A nanobody against the nucleoid-associated protein Llan_1340

A glutamate sits in a loop between two helices of Llan_1340, a nucleoid-associated protein from Legionellales. Around it lie other acidic residues, a patch of methionine and leucine, and a loop with two adjacent glycines. The structures and binding effects described here all come from computation, and none has been measured.

Target sequence: MDINQNLGNIMKEAQKMQQRMQEAQKQLSELVVKGVSGGGLVEVEMNGRHEVNKVKISPSLMDEEVEMMEDLVMAAYNDAARKVEQASKQKISELTAGLNIPTDFMKEDEKE

Starting nanobody: EVQLVESGGGLVQAGGSLRLSCVASGISVENHNLAWYRQPPGNERDWVATILPRSTVYADSVKGRFTVSRDNAKNTLYLQMNSLEPEDTATYYCWDQRNDIWGQGTLVTVSS

Here is the predicted structure of the unmutated complex.
Amino acid sequence: MDINQNLGNIMKEAQKMQQRMQEAQKQLSELVVKGVSGGGLVEVEMNGRHEVNKVKISPSLMDEEVEMMEDLVMAAYNDAARKVEQASKQKISELTAGLNIPTDFMKEDEKE
Amino acid sequence: EVQLVESGGGLVQAGGSLRLSCVASGISVENHNLAWYRQPPGNERDWVATILPRSTVYADSVKGRFTVSRDNAKNTLYLQMNSLEPEDTATYYCWDQRNDIWGQGTLVTVSS
């Protein structure tokens, strides 16, 4: 078996993967999610680069101590960050699914 | 270390009532954002209610039937569930938002 041909093929596949990952990162920068806390008392809008574009705080929260608002903002941010992370994992999985993984009997049932 | 322990779940007939308890240690229930969530069988966790020091917010599906309260002397959060419906069948969790700590859950089954 020619090891040099196998290494050349591996390098081609690595280059394809890098190109797909760059495209996935570009598409993820366009992703927008909404993190929520307190049943909607605080909402945080976050893009795929984890930048916060908007914070909405319910006026009813003004009657609470500032520590409660701080907790709810932190929770809304963390909820948004988790949603970005989940969307990132799903996007990368979709873009790499055709790269030599013939395991469709379980993944198709779990993925949509 | 923060711990939350739910109890009080069980089998109840539709139209009945049940009170769940969440005993906290490592935090004071008086000064924390706490929440009840529920996970119906085969489904994701749904938000039920959030309790703050001065206010409580409920999901529309439980408003008027469920009441959250706390007993500071026992460091315990309660969920009073009245007029129970089969759709209320779920594992109920309390959640400390600030520390991202969940209890182990307590199962509520509402029979027709």

Numbering runs sequentially along each chain, without an antibody scheme. The binder's CDR2 lies against that glutamate, Glu64, while CDR1 meets the target's Met68 and CDR3 its Asp71. Every mutation is in the binder. Each design is built on and compared with the baseline, the best design so far.

Q: What happens with Asn31 to Lys in CDR1 and Arg54 to Glu in CDR2?

A: The design ranks worse, with no reliable placement on the target. Asn31 only grazes the target's Met68, but Arg54 forms a salt bridge with its Glu65 and hydrogen bonds with Asp63 and Glu64. Another negative charge among these acids is a plausible cause.

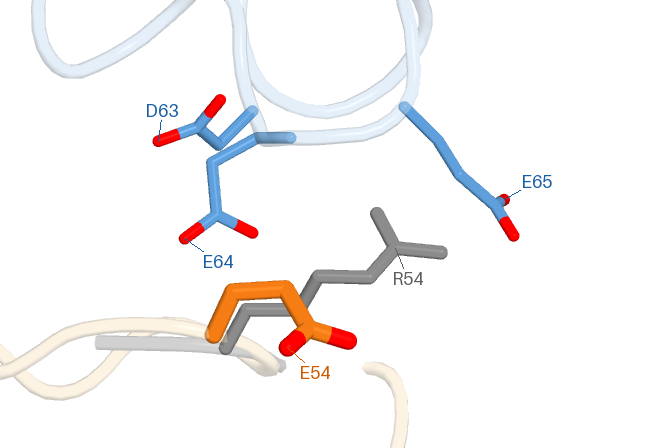
Arg54 to Glu beside Asp63, Glu64 and Glu65, with the old side chain gray, the new one orange and target residues blue. In every panel, a dashed line is a polar contact in that particular model; the text counts only contacts that most of the models share.

Q: How about Thr50 to Phe, Leu52 to Val and Pro53 to Glu, all in CDR2?

A: This is a predicted loss, and the binding geometry becomes uncertain. The original residues rest against the target's Gly38, Leu72 and Met68, respectively. Phenylalanine may crowd the glycine loop, and glutamate suits a methionine surface poorly, but the effects cannot be separated.

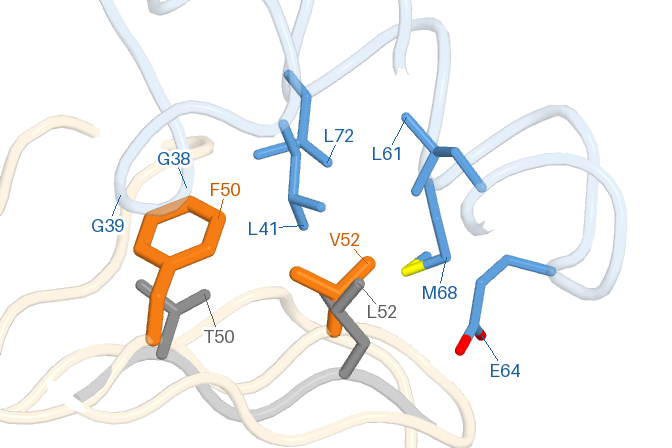
Leu52 to Val and Thr50 to Phe, overlaid on the earlier pose near target Gly38, Glu64 and Leu72.

Q: What follows from Asn33 to Trp in CDR1, with Arg54 to Asn and Ser55 to Arg?

A: The set is computed to be unfavorable. In the baseline, Asn33 hydrogen-bonds to the backbone of the target's Met68, and Arg54 and Ser55 bond to Glu64. Two small polar residues become bulky, which may explain why no convincing complex emerges.

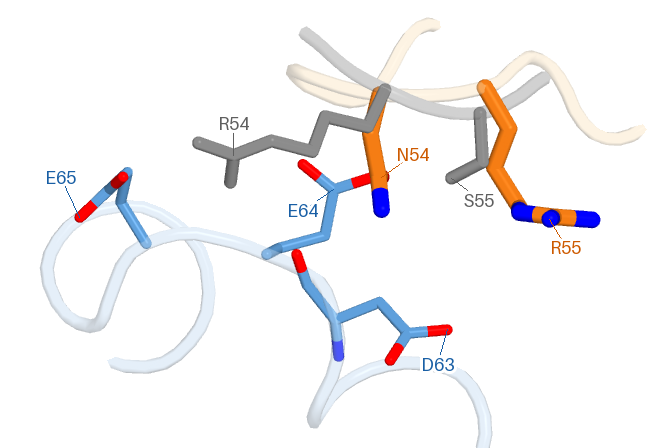
Arg54 to Asn and Ser55 to Arg, overlaid on the earlier pose beside target Asp63, Glu64 and Glu65.

Q: And Asn33 to Gln alone?

A: It is predicted to be tolerated, leaving the baseline in place. The longer amide still touches the target's Met68 and Leu72 but loses the hydrogen bond to Met68. Elsewhere, the binder's Thr50 gains a bond to Gly38 and its Gln97 loses one to Asp71, so the changes may cancel.

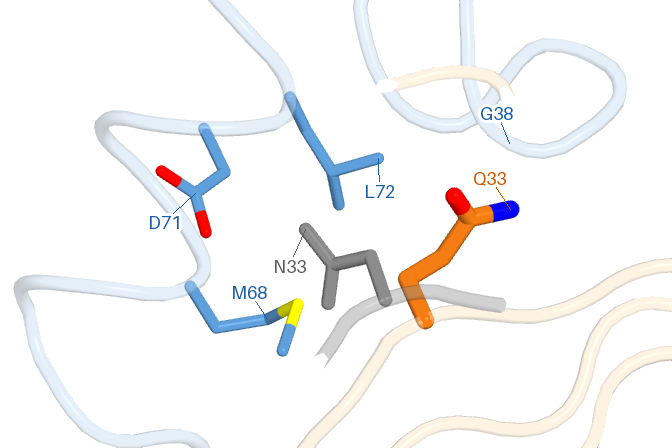
Asn33 to Gln near target Met68, Asp71 and Leu72.

Q: What about Leu52 to Pro, with Arg98 to Pro in CDR3?

A: The ranking is about level, so the baseline stays. Pro52 meets the target's Asp71 and Leu72 rather than Glu64 and Leu72, and Pro98 gives up arginine's salt bridge to Asp71. The binder also sits differently, so this says little about that bridge's value in the original arrangement.

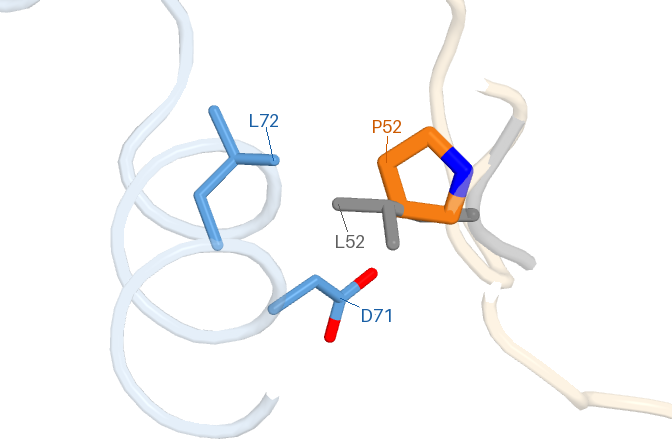
Leu52 to Pro near target Asp71 and Leu72, with the old binder overlaid on the new pose.

Q: Suppose Leu52 to Pro comes with Ser55 to Thr and Arg98 to Tyr?

A: That combination ranks worse and has no dependable pose. Threonine keeps the hydroxyl that serine offers the target's Glu64, while tyrosine lacks the charge that pairs with Asp71. The previous design also loses that charge, so it is an incomplete explanation.

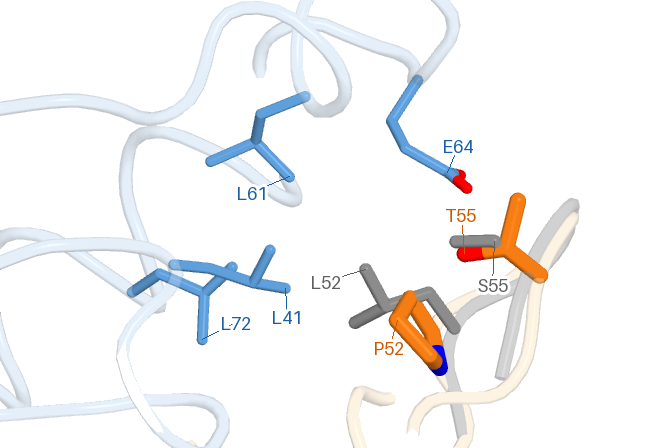
Leu52 to Pro and Ser55 to Thr, overlaid on the earlier pose near target Leu41, Glu64 and Leu72.

Q: What do Leu52 to Ala and Arg54 to Lys do?

A: They are predicted to destabilize the complex, leaving its geometry unresolved. Alanine probably cannot reach the target's Leu72 as leucine does, and lysine keeps arginine's charge but has fewer hydrogen-bond donors for the acidic loop. Either could be responsible.

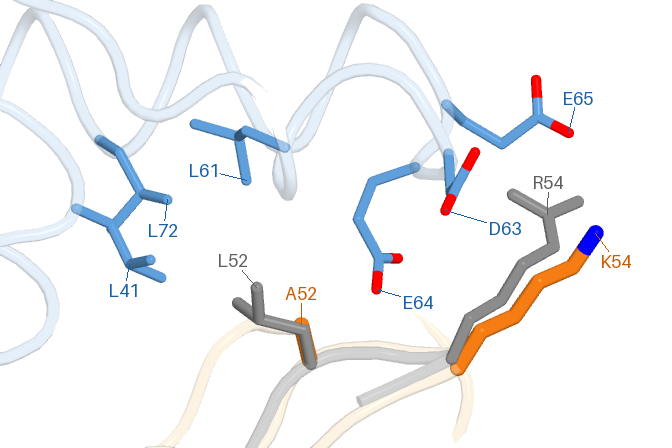
Arg54 to Lys and Leu52 to Ala, overlaid on the earlier pose near target Asp63, Glu64 and Leu72.

Q: What about Ser55 to Ile alone?

A: This is a predicted gain and becomes the baseline. Isoleucine loses serine's side-chain hydrogen bond to the target's Glu64, keeps the backbone one, and now leans against Leu41 and Ser60. The added packing seems to outweigh the lost bond.

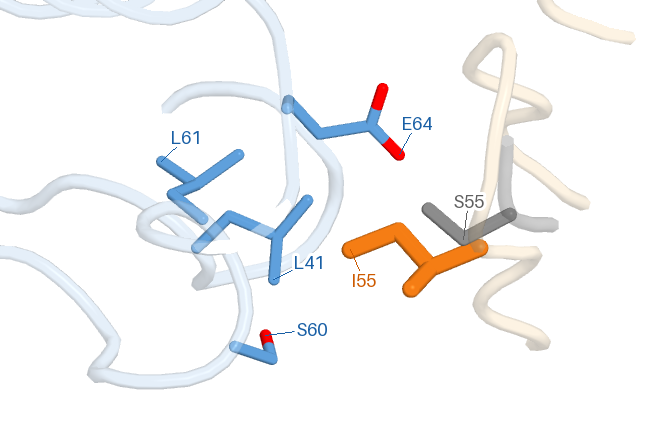
Ser55 to Ile among target Leu41, Ser60, Leu61 and Glu64.

Q: How do Pro53 to Leu, Arg54 to Gln and Val57 to Asn fare in CDR2?

A: They rank far worse, with no credible docking. In the baseline, Pro53 touches the target's Glu64 and Met68, Arg54 bonds to Asp63, and Val57 covers Leu41. Reshaping the loop, removing its charge and putting a polar group against leucine could each contribute.

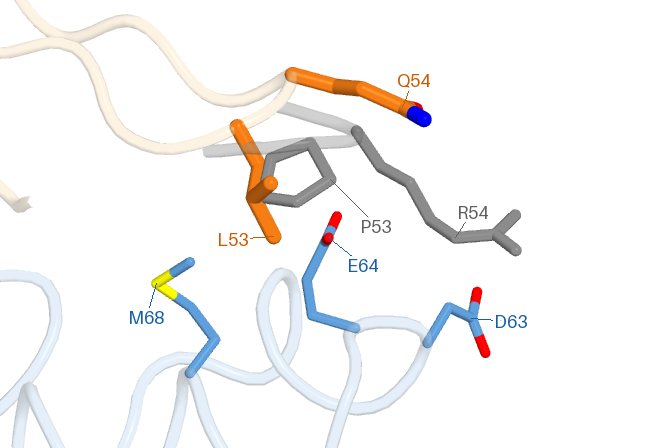
Arg54 to Gln and Pro53 to Leu beside target Asp63, Glu64 and Met68.

Q: And His32 to Trp in CDR1, with Leu52 to Tyr and Ile55 to Lys?

A: The predicted loss is large, and the binder's position is uncertain. His32 has no lasting contact, but Leu52 and Ile55 meet the target's Leu72 and Leu41. A large ring and a charged side chain may fit these nonpolar spots badly.

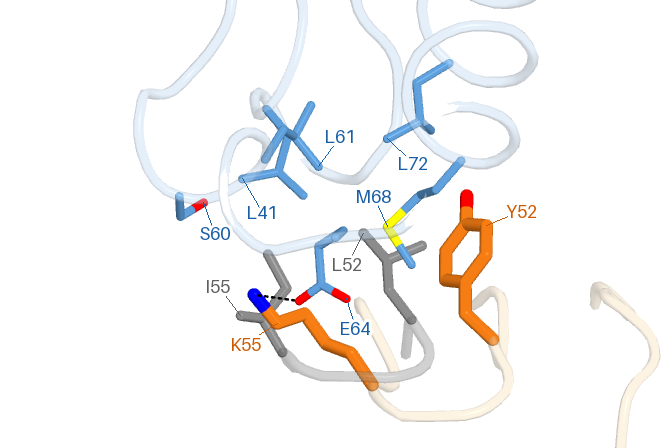
Leu52 to Tyr and Ile55 to Lys near target Leu41, Glu64 and Leu72.

Q: What comes of Asn31 to Arg, Asn33 to Pro and Ile55 to Thr?

A: Together they are predicted to be advantageous, and all three enter the baseline. Arg31 only brushes the target's Glu67 and Met68. Pro33 sits against Met68 and Asp71, where asparagine's contact had become faint. Thr55 trades packing against Leu41 and Ser60 for a side-chain hydrogen bond to Glu64. The binder's Gln97 also shifts its hydrogen bond from Asp71 to Gly38, and its Asp100 gains a salt bridge to Arg82. No single mutation can take the credit.

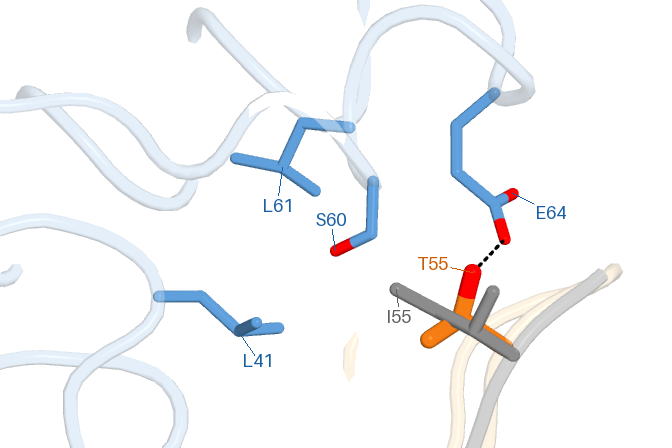
Ile55 to Thr among target Leu41, Ser60, Leu61 and Glu64.

Q: What about Pro53 to Gly and Thr55 to Ile, with Gln97 to Tyr in CDR3?

A: The design ranks better and is carried forward. Tyr97 keeps glutamine's hydrogen bond to the backbone of the target's Gly38 and its contact with Leu72, and adds Ala75. Gly53 only skims Met68, which the binder's Leu52 now reaches, and Ile55 rests against Ser60 and Glu64 without bonding. The ring's broader nonpolar face may pay for the lost bonds, though it is not tested alone.

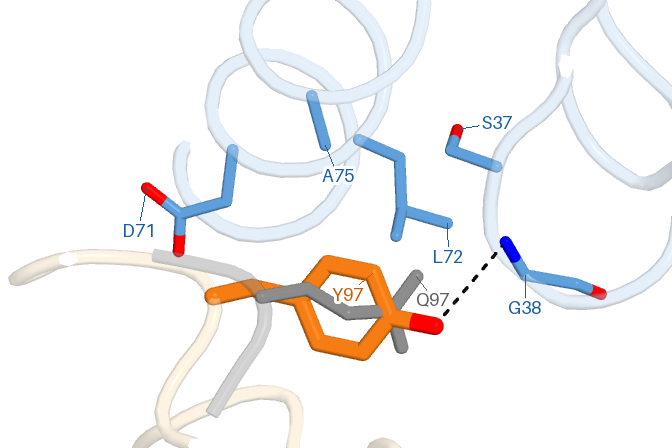
Gln97 to Tyr near target Ser37, Gly38, Leu72 and Ala75.

Q: What do Thr50 to Leu and Arg98 to Lys bring?

A: They are predicted to be severely damaging, and no trustworthy pose remains. Thr50 lies against the target's Gly38, and Arg98 now bridges both Glu67 and Asp71. Leucine may be too large there, or lysine less able to span both acids.

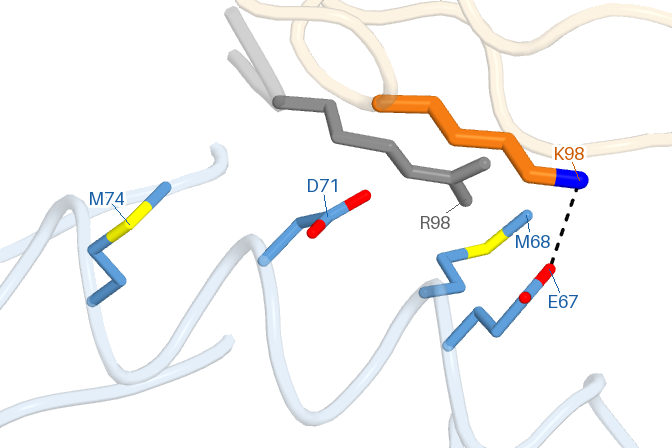
Arg98 to Lys near target Glu67, Met68, Asp71 and Met74.

Q: And Ile55 to Thr, with Trp95 to Phe in CDR3?

A: The pair is predicted to stabilize the complex and becomes the baseline. Thr55 again bonds to the target's Glu64 through backbone and side chain, and the binder's Gly53 adds a backbone bond. Phe95 loses tryptophan's faint touch on Ala75, while Tyr97 gains contact with Ser37. The bonds around Glu64 are the visible explanation, but the smaller ring could help indirectly.

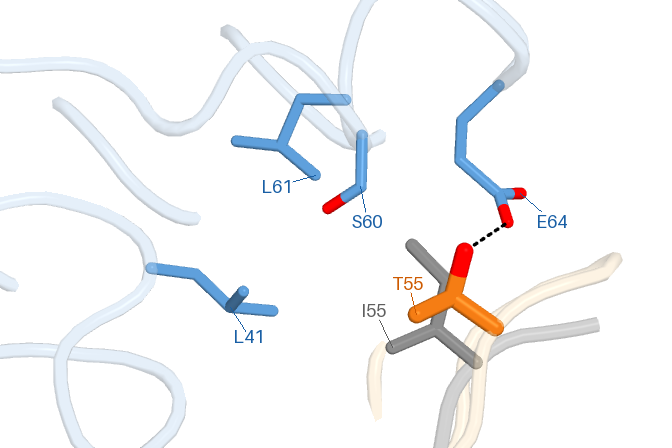
Ile55 to Thr beside target Leu41, Ser60 and Glu64.

Q: How do Pro33 to Gly and Thr50 to Ile compare?

A: They are computed to be unfavorable. Pro33 covers the target's Met68, Asp71 and Leu72, whereas glycine hardly reaches Met68. Ile50 adds Leu41 and Leu72 to threonine's contact with Gly38. That extra contact may fail to offset the missing proline ring, or may itself be crowding.

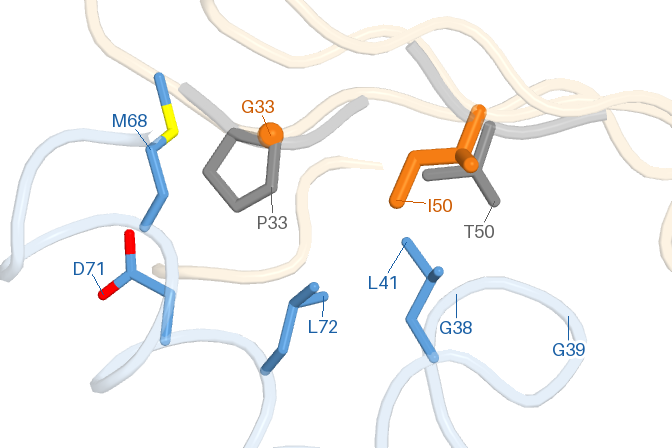
Thr50 to Ile and Pro33 to Gly near target Gly38, Leu41, Met68 and Leu72.

Q: What about Thr50 to Val, Tyr97 to Thr and Arg98 to Asn?

A: This design ranks far worse and cannot be placed with confidence. Valine matches threonine's size beside the target's Gly38 but lacks its hydroxyl. The likelier trouble is in CDR3, which loses both the ring spanning Ser37, Gly38, Leu72 and Ala75 and the charge facing Asp71.

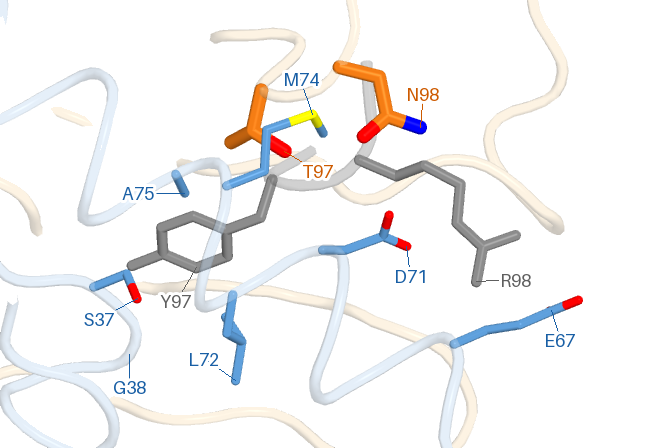
Tyr97 to Thr and Arg98 to Asn, overlaid on the earlier pose near target Gly38, Asp71 and Ala75.

Q: What follows from Glu30 to Arg in CDR1, Gly53 to Pro and Thr55 to Ser?

A: The predicted effect is neutral, and the baseline stands. Arg30 loses glutamate's marginal contact with the target's Met68. Pro53 exchanges glycine's bond to Glu64 for contact with Met68, and Ser55 bonds to Glu64 as threonine does. These look like even trades.

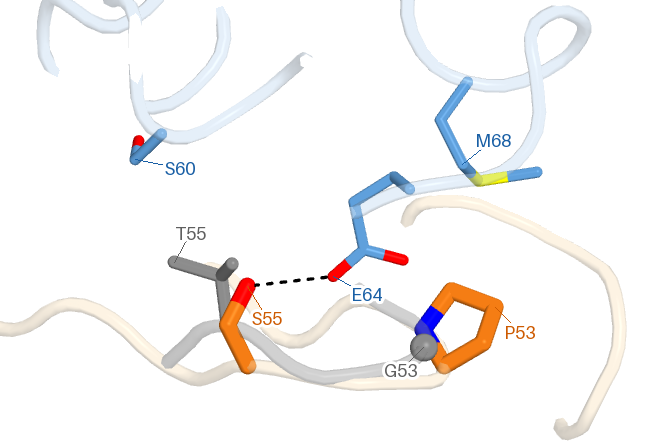
Thr55 to Ser and Gly53 to Pro near target Ser60, Glu64 and Met68.

Q: And Leu52 to Thr with Thr55 to His?

A: They are predicted to be tolerated, without displacing the baseline. Thr52 keeps contact with the target's Met68, loses Leu72 and hydrogen-bonds to Glu64. His55 bonds to Asp63 and the Ser60 backbone instead of Glu64. The two positions seem to redistribute the loop's polar contacts.

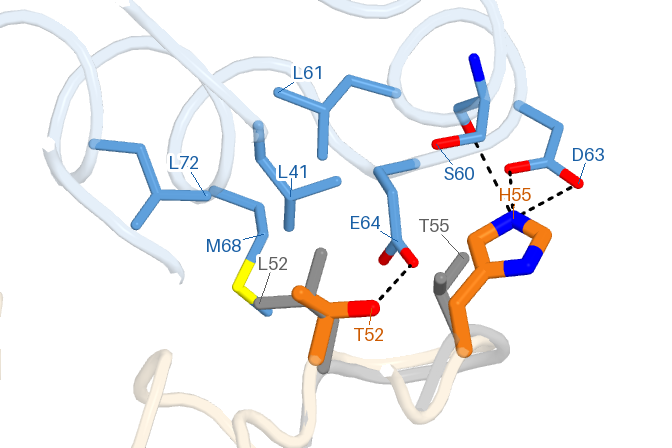
Leu52 to Thr and Thr55 to His near target Ser60, Asp63, Glu64 and Met68.

The best design overall carries Asn31 to Arg, Asn33 to Pro, Pro53 to Gly, Ser55 to Thr, Trp95 to Phe and Gln97 to Tyr. It ranks far better than the start, and its interface is predicted with confidence.

Its sequence: EVQLVESGGGLVQAGGSLRLSCVASGISVERHPLAWYRQPPGNERDWVATILGRTTVYADSVKGRFTVSRDNAKNTLYLQMNSLEPEDTATYYCFDYRNDIWGQGTLVTVSS

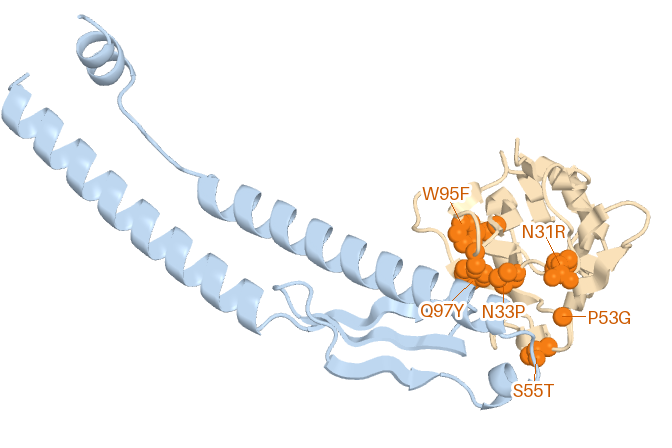
The whole final complex, with the target pale blue, the binder pale orange and the side chains that differ from the start as orange spheres.

The predictions favor a CDR2 that holds the target's Glu64 through the backbone of binder positions 53 to 55 and a small hydroxyl side chain at 55, where isoleucine can also serve. For the patch around the target's Met68 and Leu72, they favor proline at binder position 33 and leucine at 52, with Val57 covering the nearby Leu41. The binder's Trp47 and Thr50 lie against the glycine loop, and Tyr97 reaches from that loop to the helix. At the edge, binder Arg98 pairs with target Asp71, and binder Asp100 with target Arg82.

The predictions argue against replacing the binder's Thr50 or Arg54, putting large rings at 33 or 52, placing long cationic side chains at 55, or shrinking 97 and 98 together. These warnings all come from designs with several mutations, so they are firmer for the combinations than for any one residue.